Designing a minibinder against a bacterial response regulator

The target is a response regulator transcription factor from Parasutterella excrementihominis, possibly a single domain of it.

Target sequence: MSEISPLVRLVDDDDAFRESQKLFLSMCGYEVRDWADPVRFLEEDDPRVPGCLVLDIRMPEMTGLELQRALYVRGNKLPIIFLTGHGDIETAVYTMKYGAVDFFEKRGDPLKHRDSVSNA

Starting binder sequence: SEERLLNLLIAGMDTMVTNVAKTAKEVGLDEEVDEIEKEFLEAVEKRSLALLKKAAQKYGKASKRYFARMIELAAQ

Computed backbone of the complex, before any changes:
Amino acid sequence: MSEISPLVRLVDDDDAFRESQKLFLSMCGYEVRDWADPVRFLEEDDPRVPGCLVLDIRMPEMTGLELQRALYVRGNKLPIIFLTGHGDIETAVYTMKYGAVDFFEKRGDPLKHRDSVSNA
Amino acid sequence: SEERLLNLLIAGMDTMVTNVAKTAKEVGLDEEVDEIEKEFLEAVEKRSLALLKKAAQKYGKASKRYFARMIELAAQ
């Protein structure tokens, strides 16, 4: 092993979904830290630690888009991958302006864009 | 229980593997990721943590290359 795995930061207010993602990513060999609260993430994360941020869009107190903007304003260049159950094209365009790397869809976004079926 | 753990892992993999498989072509990894996805499906069908872990380790290596390319592209 020639390289240290970057830190995967996971911010999602859905405890069950977040636990499942953390568990899977850890099994894949990633180093993972998770937060239910984007405000706590902003307070606790060390932006000097390399890696990425896996980020849910819809959260009750601060949306993933608001967190992305907060990171952008702070000069934080952490790569962001959004997770969304109801992604839309307008959201994707907006997030690319602030440096999103990719969108990941839960069962498609909306389901009409994808024909995948969740087994969960 | 072991069954709950397996169901949690299956739920976790569904989002991550499916999305990488869809866009892996953009970085030339689509064939490798497709094979790994089939291994995940086999592990799920057999409800085998050993097969799931094996597939997950392969996915970890492939997805690191995928994300490294996506991050590199975003930095341009």

All structures here are predictions, and computation, not measurement, decides whether a mutation helps, harms or preserves binding.

We begin in the binder's third helix, changing methionine 70 to arginine, and the mutation is computed to be favorable. Met70 merely rests against the target's Asp102. Arg70 forms a salt bridge with that aspartate and a hydrogen bond to the backbone of neighboring Val101. Packing also shifts elsewhere, but the likely gain comes from giving a negative charge a positive partner. This design becomes the reference, our best so far, on which new mutations are made and judged.

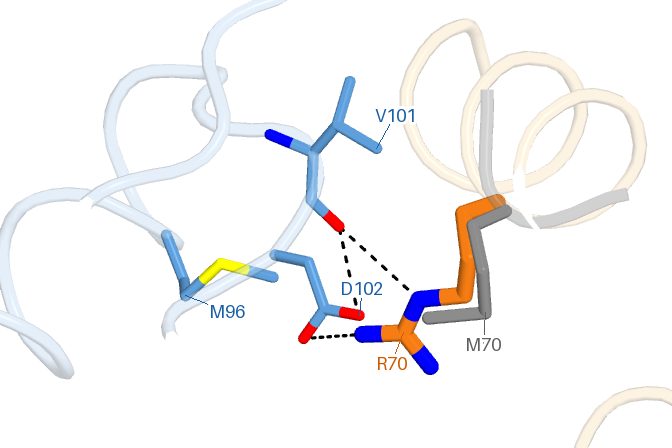
Methionine 70 to arginine, with the old side chain in gray, the new one in orange, and target residues Met96, Val101 and Asp102 in blue. Dashes in these pictures mark polar contacts in a single prediction; the text goes by what most predictions agree on, which may be fewer bonds.

Round two takes arginine 70 to tyrosine, which is predicted to weaken binding greatly. Tyr70 lies against the target's Pro79 and Val101 and hydrogen bonds to Asp102, but the salt bridge and the backbone bond are gone. A neutral hydroxyl and a ring seem to be poor compensation.

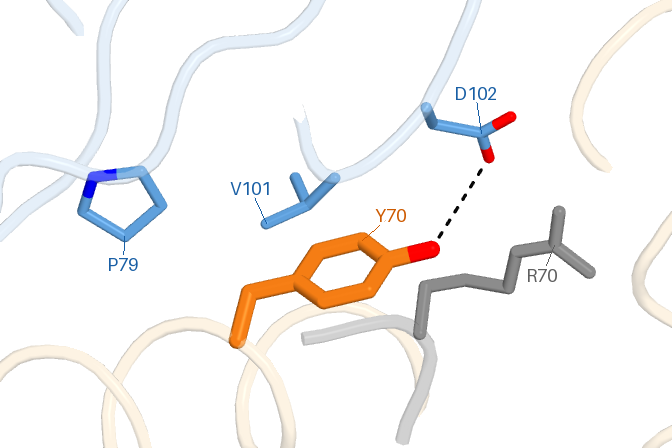
Arginine 70 to tyrosine near target Pro79, Val101 and Asp102, with the old binder laid onto the new pose.

What about arginine 70 to asparagine? This is computed to be strongly unfavorable. The short amide touches the target's Val101 and no longer engages Asp102. Both neutral replacements suggest that this position benefits from arginine's charge and reach, so Arg70 stays.

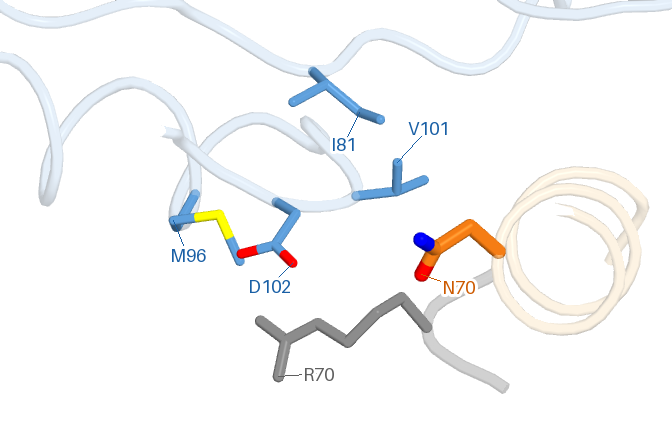
Arginine 70 to asparagine, with target Ile81, Met96, Val101 and Asp102.

In round four we move to the binder's second helix and change glutamate 45 to lysine. Predicted binding is essentially unchanged. Neither side chain makes lasting contact with the target, which is probably why even a reversal of charge matters so little. The reference keeps Glu45.

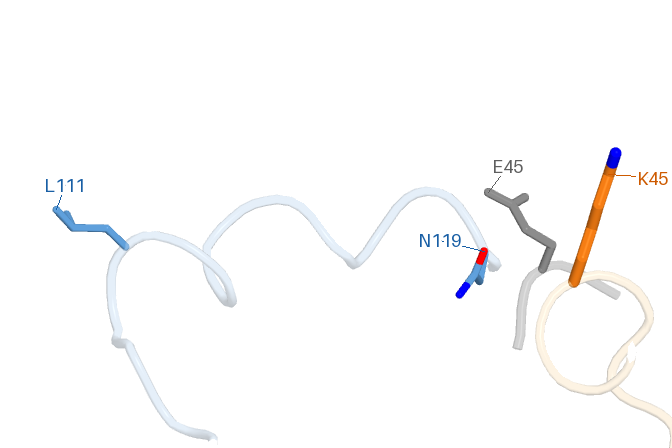
Glutamate 45 to lysine, shown with target Leu111 and Asn119.

Next comes asparagine 19 to phenylalanine, in the first helix, and binding is predicted to weaken sharply. The binder's Asn19 sits against the target's Phe104 and hydrogen bonds to the backbone of Glu105. Phenylalanine keeps the Phe104 contact and reaches Asp102, but its ring cannot make that hydrogen bond. A salt bridge from binder Lys22 to Glu105 also disappears. The new packing apparently cannot replace the lost polar interactions.

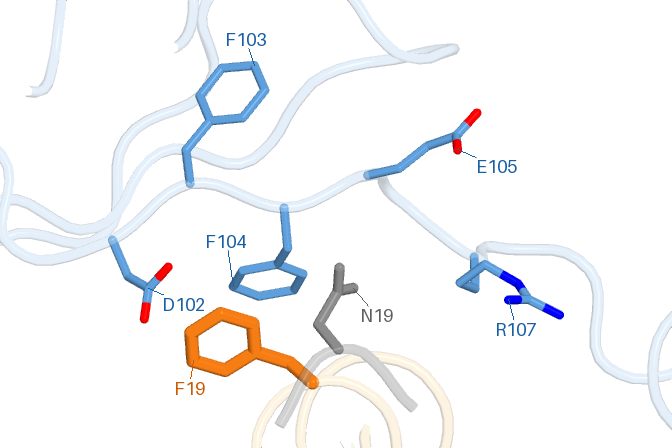
Asparagine 19 to phenylalanine, beside target Asp102, Phe104 and Glu105.

Round six, phenylalanine 67 to alanine in the third helix, is computed to be unfavorable. The ring of Phe67 lies against the target's Ile81 and Phe104, whereas alanine's methyl group finds no steady partner. The likely cost is leaving that hydrophobic patch less well covered.

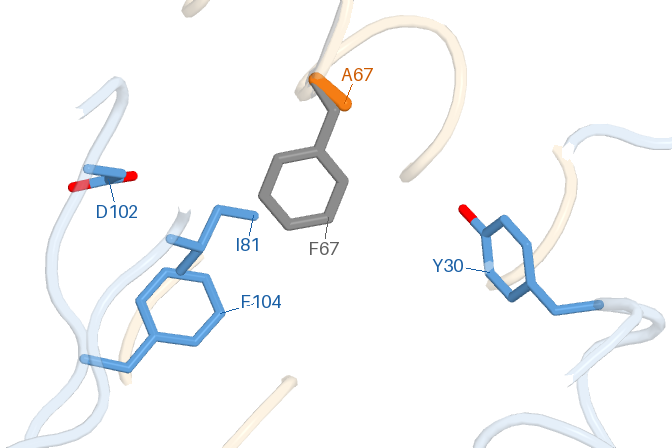
Phenylalanine 67 to alanine, with target Tyr30, Ile81, Asp102 and Phe104.

Changing phenylalanine 40 to tyrosine, in the second helix, is computed to be neutral. Neither ring holds a contact with the target, so the added hydroxyl has no partner there. Binder Leu9 picks up a contact with target Phe24, to no evident benefit, and the reference stands.

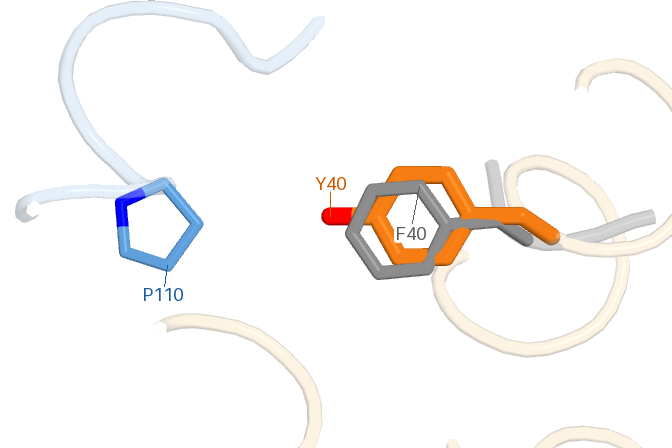
Phenylalanine 40 to tyrosine, shown with target Pro110.

Round eight changes aspartate 14 to glutamine in the first helix, and predicted binding holds steady. Asp14 forms a salt bridge with the target's Arg107. Glutamine gives that up, and binder Thr18 loses touch with the same arginine. Evidently some salt bridges are dispensable, perhaps because water competes well for their charges. We keep Asp14.

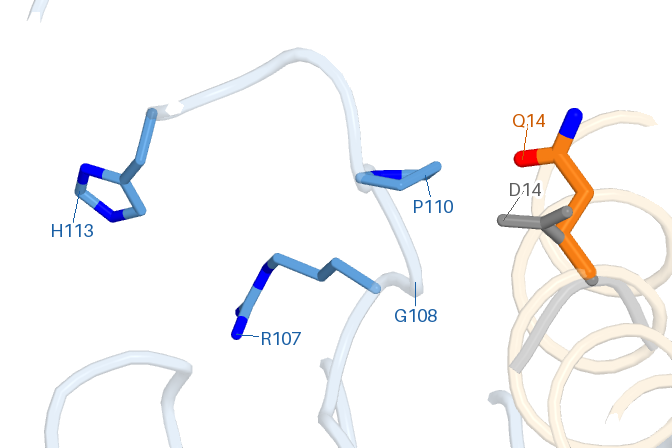
Aspartate 14 to glutamine, with target Arg107, Gly108, Pro110 and His113.

One turn back along that helix, isoleucine 10 to valine also leaves predicted binding about where it was. Ile10 has no steady partner on the target, while the smaller valine touches Pro110. That contact seems to be worth little, and the mutation is not carried forward.

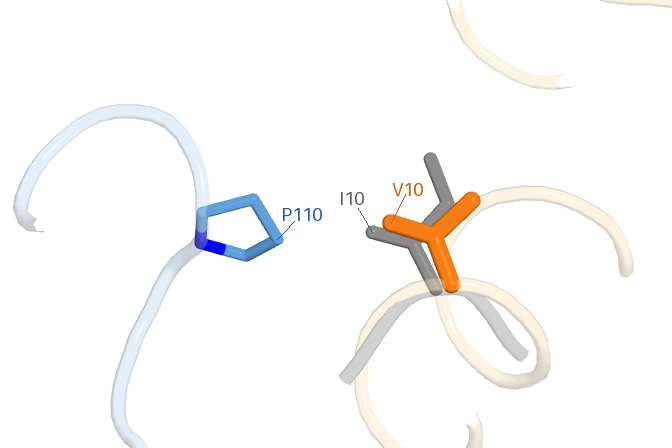
Isoleucine 10 to valine, beside target Pro110.

Round ten takes glutamate 45 to histidine, with no appreciable computed effect. Like glutamate and lysine before it, histidine forms no lasting contact with the target. This second-helix position appears to lie outside the interface.

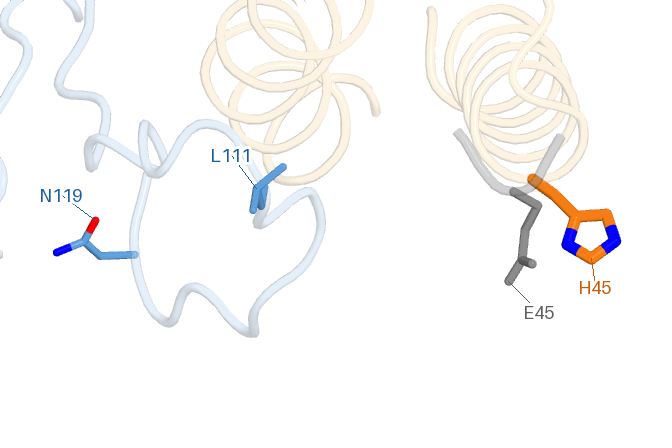
Glutamate 45 to histidine, shown with target Leu111 and Asn119.

Now we change threonine 15 to aspartate in the first helix, which is predicted to weaken binding. Thr15 touches the target's Phe17 and hydrogen bonds to the backbone of Arg107. Aspartate keeps both interactions, adds contacts with Lys106 and Arg107, and hydrogen bonds to Gln21, so its own contacts do not explain the result. The cost may lie in partly burying a charge, or in the packing lost at binder Thr18, Ala56 and Ala74.

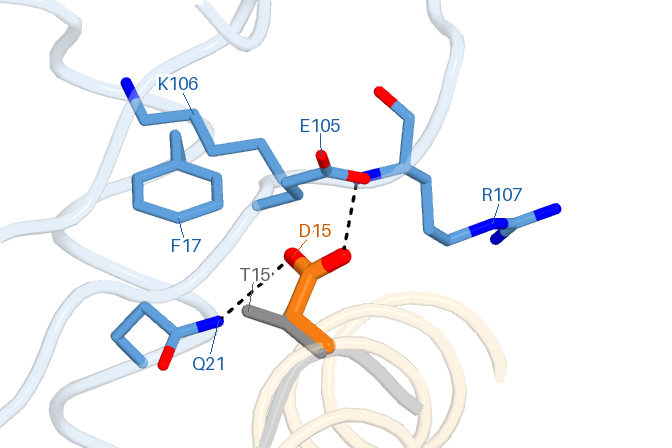
Threonine 15 to aspartate, among target Phe17, Gln21, Lys106 and Arg107.

In round twelve, asparagine 19 to lysine is computed to be highly unfavorable. Lys19 still touches the target's Phe104 and forms a salt bridge with Glu105, while binder Lys22 loses its own bridge to that glutamate. As with phenylalanine, the hydrogen bond to the Glu105 backbone is missing. Two very different replacements share that loss, which suggests that asparagine's small, well-placed amide matters.

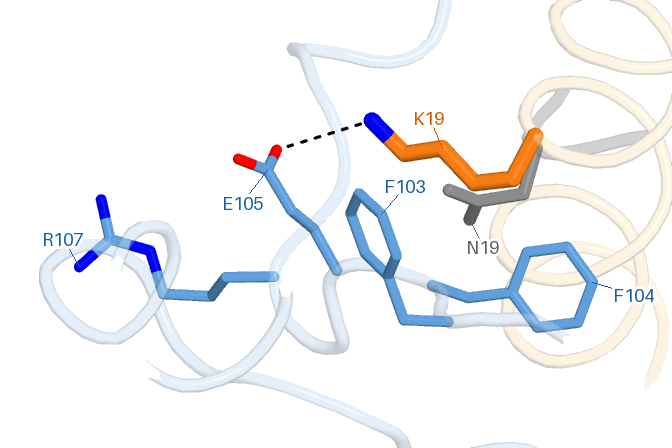
Asparagine 19 to lysine, with target Phe103, Phe104, Glu105 and Arg107.

Alanine 11 to lysine, also in the first helix, makes little difference to predicted binding. Ala11 only grazes the target's Gln21. Lysine leans on Ser20, while binder Thr15 loses its hydrogen bond to the target's Arg107 backbone. These changes may cancel, or both may be minor, and Ala11 remains.

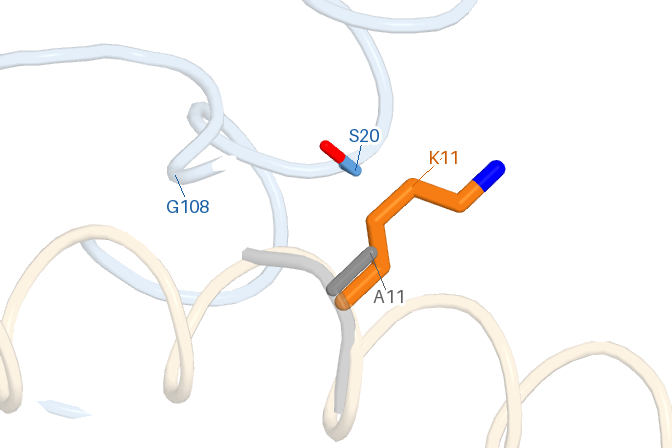
Alanine 11 to lysine, near target Ser20 and Gly108.

Round fourteen changes methionine 16 to leucine and comes out neutral in the computation. From the first helix, Met16 touches the target's Gln21, Phe24 and Phe104. Leucine keeps these and adds Leu25. One medium-sized hydrophobic side chain seems to serve about as well as the other, so the reference is unchanged.

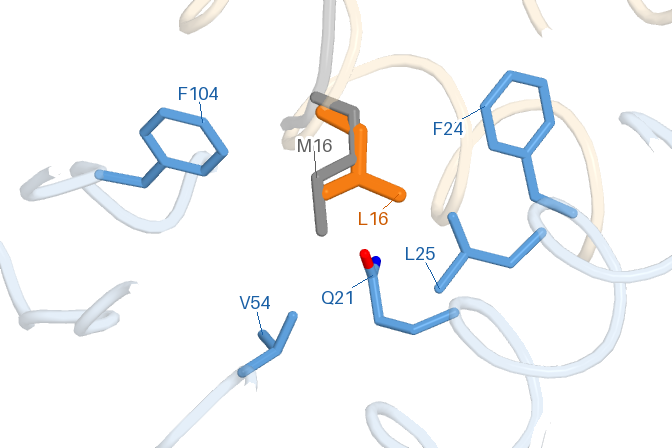
Methionine 16 to leucine, among target Gln21, Phe24, Leu25, Val54 and Phe104.

With leucine 8 to isoleucine, earlier in the same helix, predicted binding is again preserved. Both isomers lie against the target's Glu19, Ser20 and Leu23. This stretch of target helix appears indifferent to where the side chain branches, and we keep leucine.

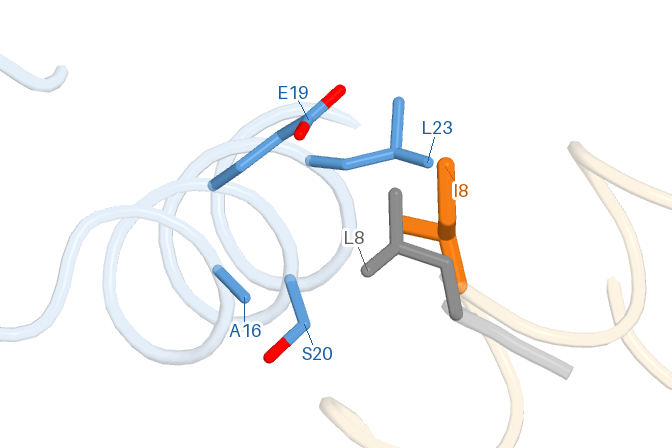
Leucine 8 to isoleucine, with target Ala16, Glu19, Ser20 and Leu23.

Round sixteen takes tyrosine 66 to lysine in the third helix, and it is predicted to weaken binding severely. Tyr66 rests against the target's Asp102 and hydrogen bonds to it. Lysine might seem a natural partner for an aspartate, but the mutant cannot be placed on the target with any confidence. We therefore have no reliable new contacts to explain the result.

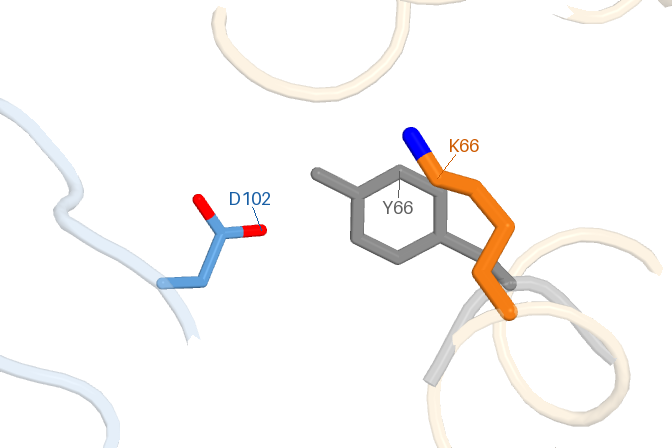
Tyrosine 66 to lysine, shown with target Asp102.

Next is alanine 56 to valine, also in the third helix, which is predicted to strengthen binding. Ala56 touches the target's Phe24 and Met27. Valine keeps both and extends to Cys28, while elsewhere binder Leu9 gains contact with Phe24 and binder Thr18 loses contact with Arg107. The extra methyl groups probably give a snugger fit against this nonpolar face of the target helix. Val56 joins Arg70 in the new reference.

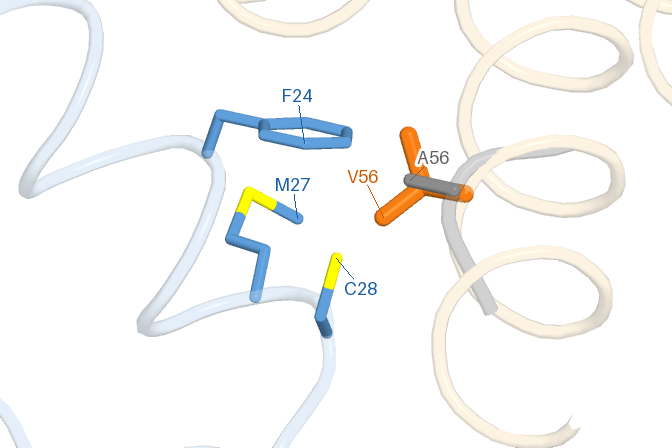
Alanine 56 to valine, beside target Phe24, Met27 and Cys28.

Against that reference, alanine 11 to isoleucine is computed to be neutral. Alanine just brushes the target's Ser20 and Gln21, whereas isoleucine meets Ser20, Pro110 and Leu111. Binder Asn7 and Ile10 also reach Leu111, though the salt bridge from binder Lys22 to target Glu105 is lost. As with lysine here, more contact brings no clear gain, and alanine stays.

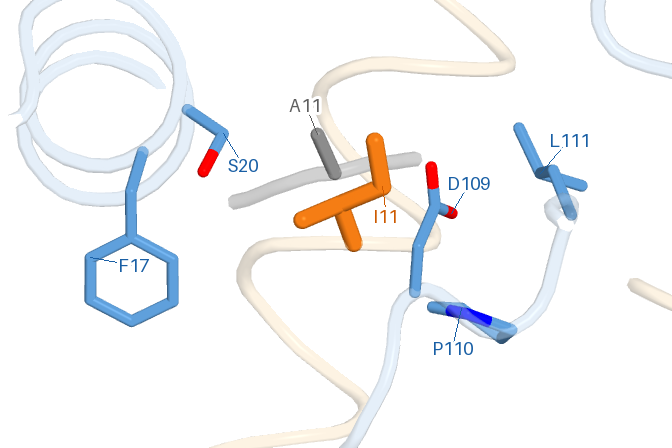
Alanine 11 to isoleucine, with target Phe17, Ser20, Pro110 and Leu111.

Round nineteen changes methionine 16 to tryptophan, and the mutation is computed to be favorable. In this reference Met16 touches the target's Phe24 and Phe104. Tryptophan keeps those, adds Leu25, reaches Val54 and Leu83 on the target's strands, and hydrogen bonds to Gln21. Since leucine made no difference earlier, the gain probably comes from the large indole filling more of the pocket while offering a polar group. It comes despite lost interactions of binder Gly12, Thr15 and Lys22 with target Gln21, Phe17 and Glu105, respectively. We keep Trp16.

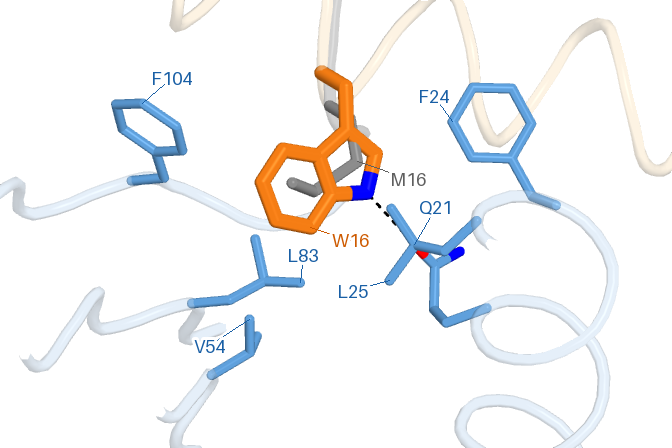
Methionine 16 to tryptophan, among target Gln21, Phe24, Leu25, Val54, Leu83 and Phe104.

The best design thus combines methionine 70 to arginine, alanine 56 to valine and methionine 16 to tryptophan. It is predicted to bind far more strongly than the starting design, and its interface is modelled with confidence.

Final binder sequence: SEERLLNLLIAGMDTWVTNVAKTAKEVGLDEEVDEIEKEFLEAVEKRSLALLKKAVQKYGKASKRYFARRIELAAQ

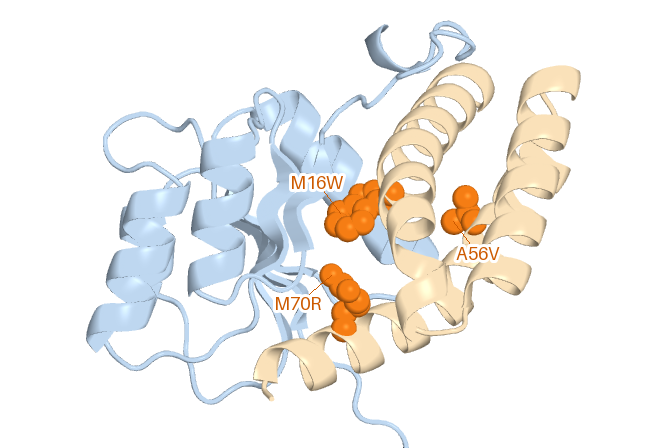
The whole final complex, with the target in pale blue, the binder in pale orange, and the side chains that differ from the start as orange spheres.

So what does this target want from a binder? The predictions favor hydrophobic coverage of the surface around its Phe24 and Phe104, supplied by the binder's first and third helices. That means a large aromatic at binder position 16 to reach toward the strands, a compact branched side chain at 56 against target Phe24, Met27 and Cys28, and phenylalanine at 67 over target Ile81 and Phe104.

Around that core, the predictions favor specific polar partners: arginine at 70 and tyrosine at 66 for the target's Asp102, and asparagine at 19 for the backbone of its Glu105. They argue against a neutral residue at 70, lysine at 66, phenylalanine or lysine at 19, alanine at 67 and aspartate at 15. Binder positions 8, 10, 11, 14, 40 and 45 tolerate the mutations tried, but those bring no predicted gain, even when they add contacts.